Designing a minibinder for an MPN domain-containing protein

The target is an MPN domain-containing protein from an unclassified Chloroflexota bacterium, and its sequence here may represent a single domain.

Target sequence: MPDPIRAEIVAHARAEAPKEACGLIAGRDGAPVRVVRCANAHPAPVTRYVIDSREQLRAFRDMEAKGEELVAIYHSHPVTQPYPSPTDRAEAHYPEAYYVLVSLRDATPDVRAYRVLDGWVREVELA

The starting minibinder, 89 residues long: SEAAEIYRALRNRSFAKRHLRAFFEVLGLEVSERELEEYVEEVRRAMRRRRGPGAAMAMYFVARAGQRRGASVDEAYNAYFEAYRRLAR

Modelled complex:
């Protein structure tokens, strides 16, 4: 993951803590190029996240206008490990996107990427 | 969820065409049969990609057809679900 992209999602996670931050990562040819910070619209944002569907539509329109595509969805765990929770796995609606987790549990932020398919989780490297 | 139901149904070409026709009807937009077929194939091509869209991206591809004809994001969003509900009657 490019250093600017990592730095941006970490900054967003820190700005929203103790609420979970969430957003989208746009790219070209599978390579991350831009972070789209989104509002966490979940009524319990400290332990859960949701991106409003209309916000997603606007973001996807903007990606198309820029010749970009969705590469990943990210959210933060302000106090827990950088691994998808059972709820995160059950609610993974983007089977072809990478799921990026930012954990602020430790002083050094821990950023991990996953594929989530049918409840299965596989850690991957995001170029 | 309703978005997940629509996403799964869009994998079927006949449903995708019926849904897109209803979508344009809800928006009050005219589309020829040839234009409708072109939109159907565009959506289906996106659905077949190795990194294919999830429910939100499928919604985006359908909504884009309306937005290209002047529909707002909100109008296209609402029509996407309303069209499905009409077909579910």
């Amino acid at each position: 993951m490019p250093d600017p992209i990592r730095a941006e999602i970490v900054a967003h996670a820190r700005a929203e803590a103790p609420k979970e931050a969430c957003g989208l990562i746009a790219g070209r040819d599978g390579a991350p190029v831009r972070v789209v910070r989104c509002a966490n619209a979940h009524p319990a944002p400290v332990t859960r996240y949701v991106i409003d569907s209309r916000e997603q539509l606007r973001a996807f329109r903007d990606m198309e206008a820029k010749g970009e595509e969705l590469v990943a969805i990210y959210h933060s765990h302000p106090v827990t490990q950088p691994y998808p929770s059972p709820t995160d796995r059950a609610e993974a609606h983007y089977p072809e996107a990478y799921y990026v987790l930012v954990s602020l549990r430790d002083a050094t932020p821990d950023v991990r990427a996953y594929r989530v398919l049918d409840g299965w989780v596989r850690e991957v490297e995001l170029a | 969820s309703e978005a997940a139901e629509i996403y799964r149904a869009l994998r079927n070409r006949s449903f995708a065409k019926r849904h897109l026709r209803a979508f344009f009807e809800v928006l009050g937009l005219e589309v020829s049969e040839r234009e409708l077929e072109e939109y159907v194939e565009e959506v289906r091509r996106a659905m077949r990609r190795r990194r294919g869209p999830g429910a939100a991206m499928a919604m985006y591809f359908v909504a884009r057809a309306g937005q290209r004809r002047g529909a707002s994001v909100d109008e296209a969003y609402n029509a996407y679900f309303e069209a499905y509900r009409r077909l579910a009657r």

The site centres on a target helix where hydrophobic L57 and F60 lie among polar S53 and charged R54, R58, R61 and E64. Binder helices 4 and 5 rest against it. All structures and shifts in binding described here come from computation, and none from measurement. Each mutant is built on, and compared with, the best design so far, called the baseline.

1. Q: Tell me what Y to I at position 60, together with R to E at position 68, does to affinity for the target. A: Lowers it, by prediction. On binder helix 4, Y60 lies against target L57, F60 and R61 and hydrogen-bonds to target E64, with which binder R68 forms a salt bridge. The mutant cannot be placed reliably. Isoleucine lacks the hydroxyl and glutamate may repel E64, so either change could be responsible.

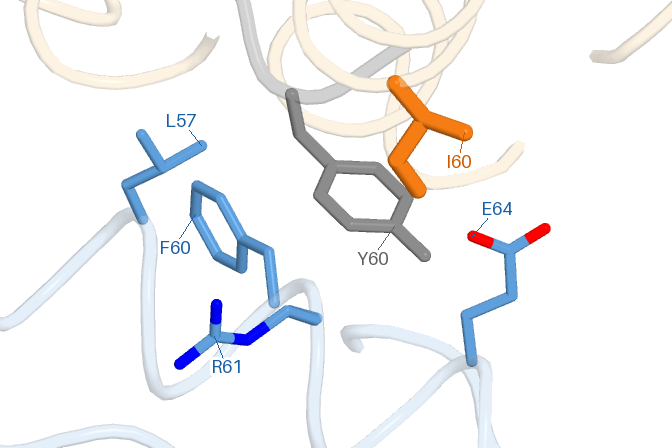
Y to I at position 60 beside target L57, F60, R61 and E64, with the old side chain gray, the new one orange and target residues blue. Dashes in these pictures mark polar contacts in a single prediction; the text goes by what most predictions agree on, which may be fewer bonds.

2. Q: Is binding gained or reduced with A to L at position 55 and R to V at position 64? A: Reduced, the prediction says. Both sit on binder helix 4, where A55 has no lasting target contact and R64 pairs with target E64. Losing that salt bridge is a plausible cause, but the mutant's pose is uncertain and the changes are not separated.

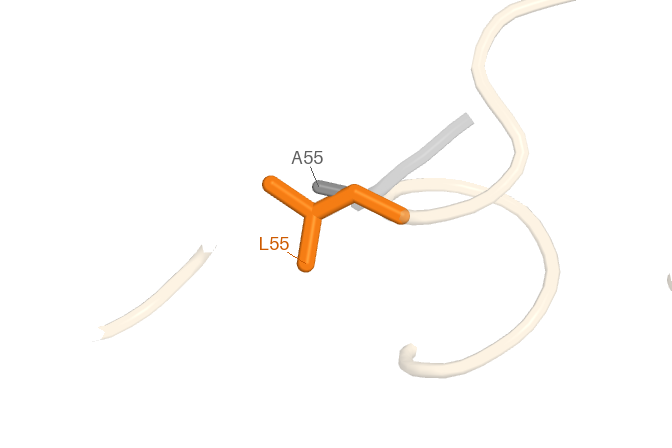
A to L at position 55, overlaid on the baseline pose, with no target residue near enough to draw.

3. Q: Does R to G at position 49, with V to P at position 73, leave binding unchanged? A: No, predicted binding goes down. Binder R49 sits in a loop with no steady partner in this baseline, while V73 on helix 5 rests against target L57 and R58. No dependable pose emerges. Proline may disturb the helix, though a loop loosened by glycine could also contribute.

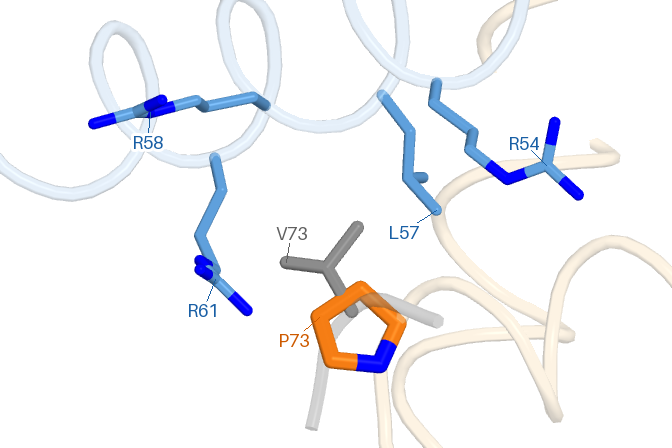
V to P at position 73, with target R54, L57, R58 and R61.

4. Q: Consider Q to F at position 67. Does it raise, lower, or preserve binding to the target? A: Raises it greatly, in the prediction. Glutamine on binder helix 4 only grazes target R61, whereas phenylalanine packs against L57 and R61. The ring probably covers the leucine and the hydrocarbon stretch of the arginine, shielding them from water. This mutant becomes the baseline.

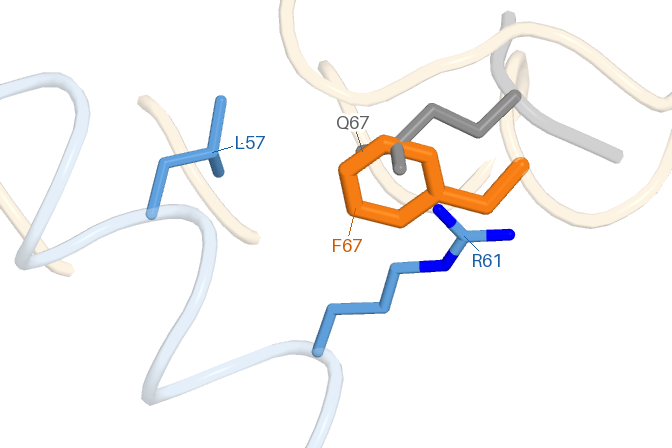
Q to F at position 67, with target L57 and R61.

5. Q: Tell me what F to D at position 67 does to affinity. A: Lowers it sharply, as computed. Aspartate forms a salt bridge with target R61 but gives up the ring's packing against L57 and R61. A charge pair, which must compete with water, seems a poor substitute for hydrophobic cover here.

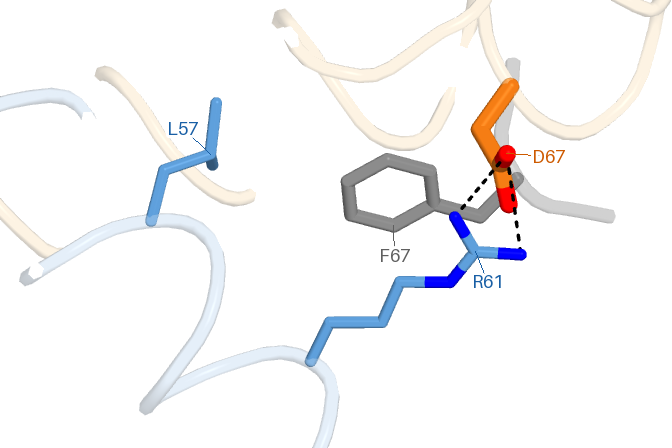
F to D at position 67, with target L57 and R61.

6. Q: Is binding gained or reduced with F to Y at position 67? A: Predicted binding is reduced. Tyrosine still leans on target R61 but, in this model, no longer on L57. The only chemical difference is a hydroxyl, whose polarity or added length may suit this spot less well.

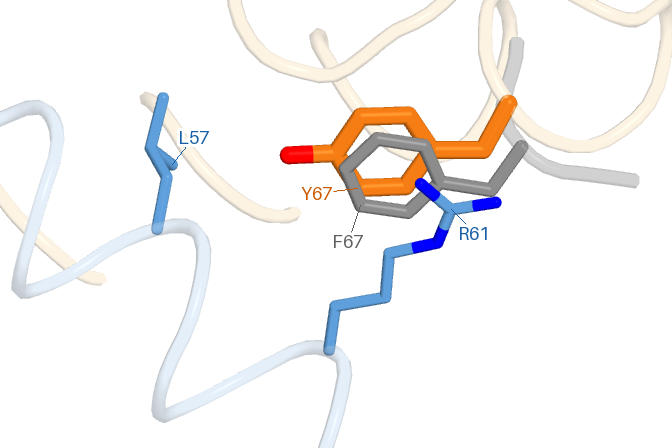
F to Y at position 67, with target L57 and R61.

7. Q: Does V to R at position 73 leave binding unchanged? A: No, modelled binding goes far down. In the baseline, this helix 5 valine nestles among target L57, R58 and R61. The mutant has no trustworthy pose, but a long, positive side chain would probably be both crowded and repelled by those arginines.

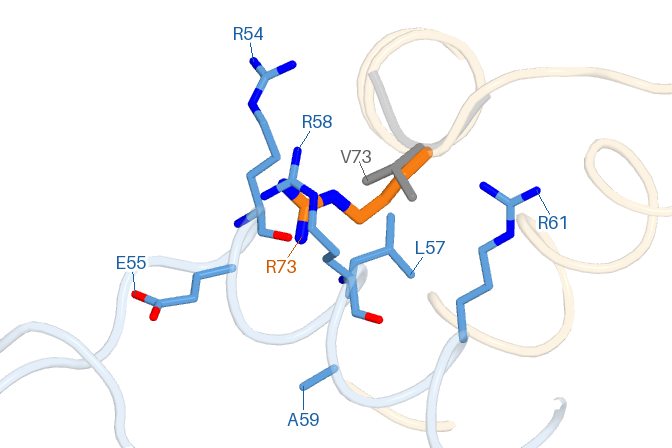
V to R at position 73, overlaid on the baseline pose, with target R54, E55, L57, R58, A59 and R61.

8. Q: Consider G to I at position 52 with R to Y at position 64. Does the pair raise, lower, or preserve binding? A: It is predicted to lower it. Binder loop residue 52 brushes target P95 and E96 before, and H93 and P95 after. At binder position 64, the salt bridge to target E64 dwindles to a faint touch, and binder A56 also loses target Y94. The missing charge may matter, but so may the bulkier loop.

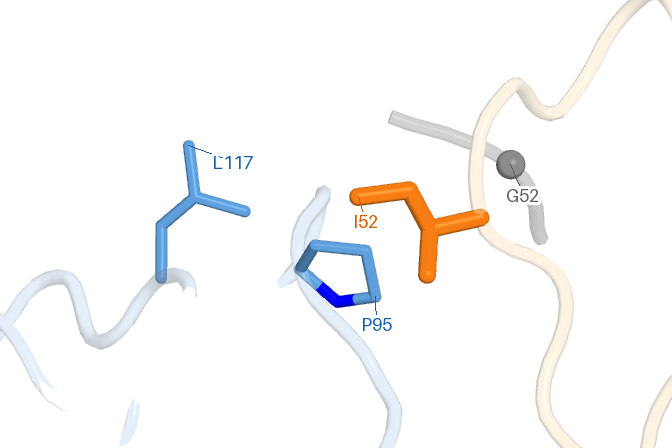
G to I at position 52, with target P95 and L117.

9. Q: Tell me what A to I at position 63, plus F to D at position 67, does to affinity. A: Lowers it steeply, by prediction. Both original helix 4 residues press on target L57, with F67 also reaching R61, and the mutant finds no reliable placement. The aspartate is already very costly alone, so we cannot tell whether isoleucine adds harm.

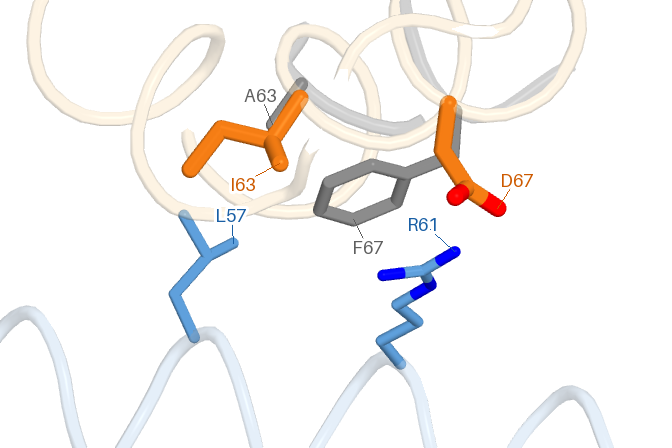
F to D at position 67 and A to I at position 63, overlaid on the baseline pose, with target L57 and R61.

10. Q: Is binding gained or reduced with A to L at position 4 and A to P at position 55? A: Gained, according to the prediction. Position 4, on binder helix 1, has no steady target contact either way. At the start of helix 4, A55 only skims target H93, while proline packs against it. Proline often suits a helix's first turn and may steady this one, although an indirect effect of the leucine cannot be excluded. Both changes enter the baseline.

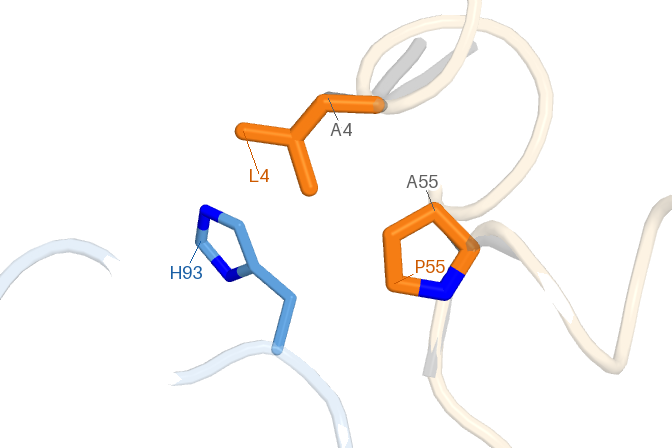
A to P at position 55 and A to L at position 4, with target H93.

11. Q: On this baseline, does F to Y at position 67 leave binding unchanged? A: No, computed binding goes down. This time tyrosine keeps the packing against target L57 and R61, and binder M59 gains contact with L57. The contacts therefore do not explain the drop. A cost of bringing the hydroxyl near a nonpolar surface would fit both tyrosine mutants.

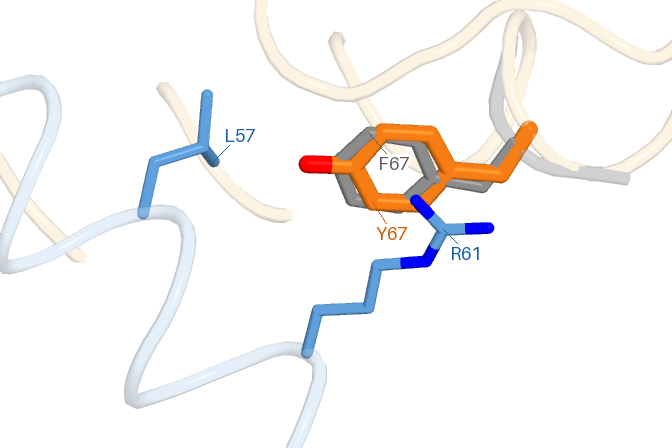
F to Y at position 67, with target L57 and R61.

12. Q: Consider Y to K at position 60 and Y to D at position 77. Do they raise, lower, or preserve binding? A: They lower predicted binding greatly. Binder Y60 on helix 4 spans target L57, F60, R61 and E64, and binder Y77 on helix 5 covers target S53, R54 and L57. With charges replacing both rings, no convincing pose remains. Lost packing around L57 is the likely reason, though each change's share is unknown.

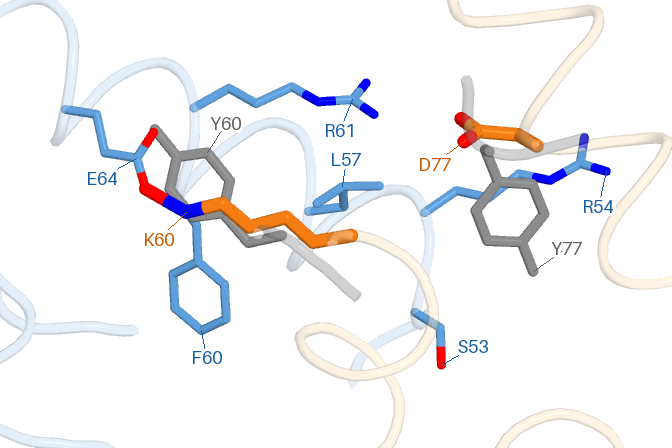
Y to K at position 60 and Y to D at position 77, with target S53, R54, L57, F60, R61 and E64.

13. Q: Tell me what G to T at position 54 does to affinity. A: Lowers it, as modelled. The binder's loop glycine lightly touches target H93 and P95, while threonine packs against Y94. Elsewhere, binder A56 trades target Y94 for Q56, binder M59 gains target L57, and binder N78 loses its hydrogen bond to target R54. A side chain here seems to shift the wider fit unfavorably.

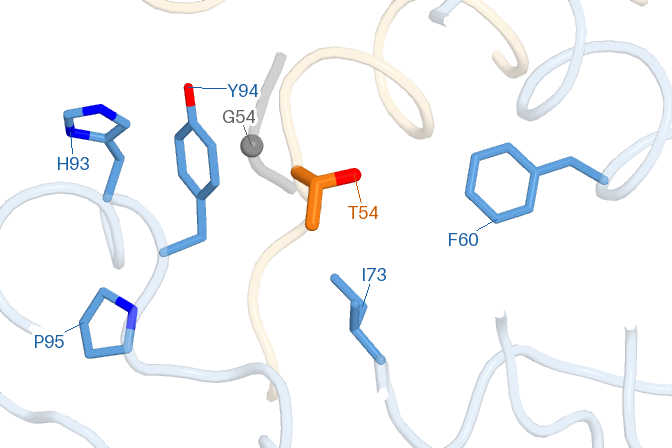
G to T at position 54, with target F60, I73, H93, Y94 and P95.

14. Q: Is binding gained or reduced with F to A at position 67? A: Much reduced, by prediction. Where phenylalanine meets target L57 and R61, alanine holds no steady contact. Being nonpolar is apparently not enough, since the side chain must also reach the target.

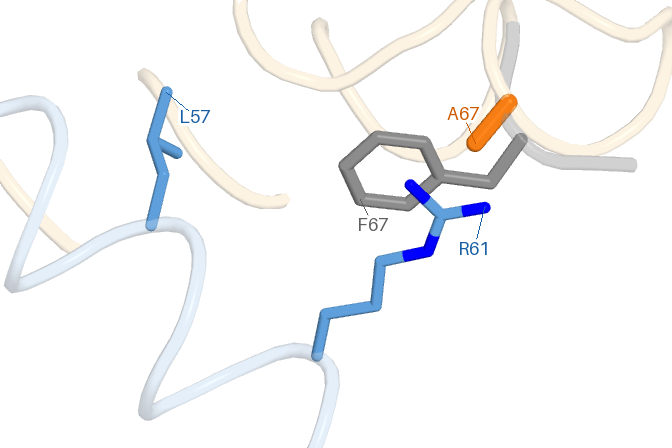
F to A at position 67, with target L57 and R61.

15. Q: Does R to G at position 51, with G to M at position 54, leave binding unchanged? A: No, binding is expected to go down. In the binder loop, R51 lies against target P95 and forms a salt bridge with D118, while glycine merely grazes P95. Methionine replaces the light contacts of G54 with packing on target F60, L70 and Y94, and binder A56 again trades Y94 for Q56. The lost salt bridge, a shifted loop, or both may outweigh the new packing.

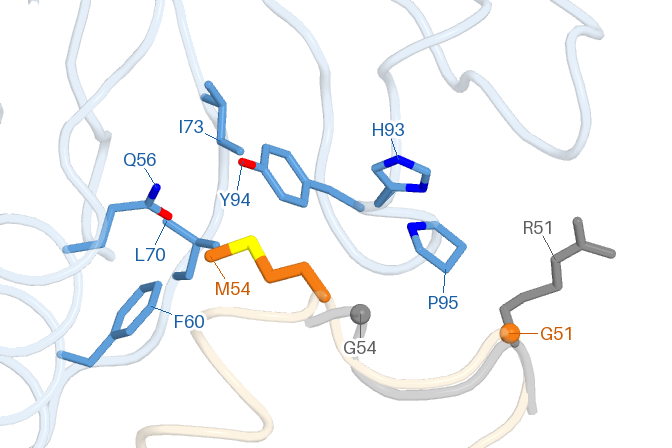
G to M at position 54 and R to G at position 51, with target Q56, F60, L70, I73, H93, Y94 and P95.

16. Q: Consider G to I at position 52 alone. Does it raise, lower, or preserve binding? A: Lowers it, in the prediction. Faint contacts with target P95 and E96 become faint contacts with Y94 and E96, while binder A56 and M59 gain target Q56 and L57 respectively. These contacts offer no clear explanation. The loop may need a backbone shape that glycine adopts more easily.

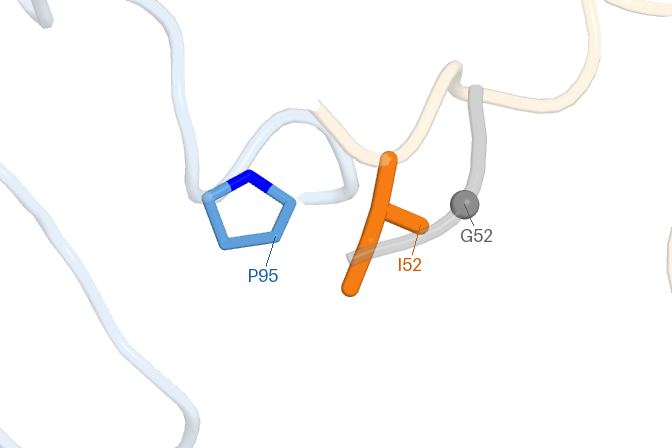
G to I at position 52, with target P95.

The best design overall is mutant 10, which carries A to L at position 4, A to P at position 55 and Q to F at position 67. It is predicted to bind far better than the start, and its interface is modelled with confidence.

Final sequence: SEALEIYRALRNRSFAKRHLRAFFEVLGLEVSERELEEYVEEVRRAMRRRRGPGPAMAMYFVARAGFRRGASVDEAYNAYFEAYRRLAR

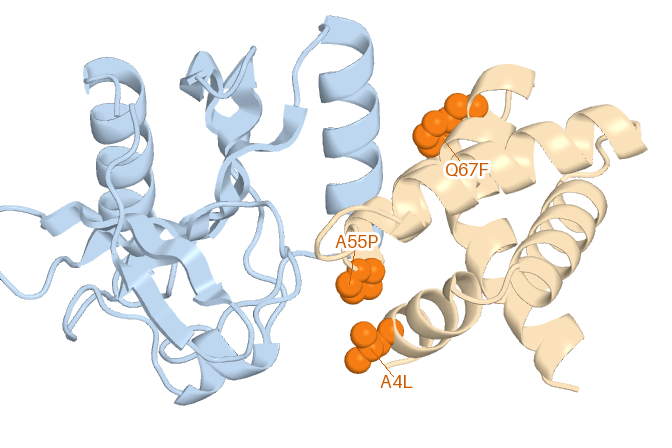
The whole final complex, with the target pale blue, the binder pale orange and side chains that differ from the start as orange spheres.

So what does this target want from a binder? The predictions favor hydrophobic cover over target L57 and the stalk of R61. The clearest case is binder position 67, where phenylalanine does better than tyrosine and far better than glutamine, aspartate or alanine. Around it, the favored binder keeps aromatic Y60 and Y77 and compact A63 and V73, with A56 and M57 against target F60.

At the edges, that design matches charges: binder R64 with target E64, binder D74 with target R54 and R58, and binder R49 and R51 with target E96 and D118 respectively, though none of these pairs is tested alone. The predictions also favor glycine at binder positions 52 and 54, and binder P55 against target H93, a change seen only alongside L4. They argue against arginine at binder position 73, against trading interface rings for charges, and against enlarging the loop glycines, even when that adds contacts.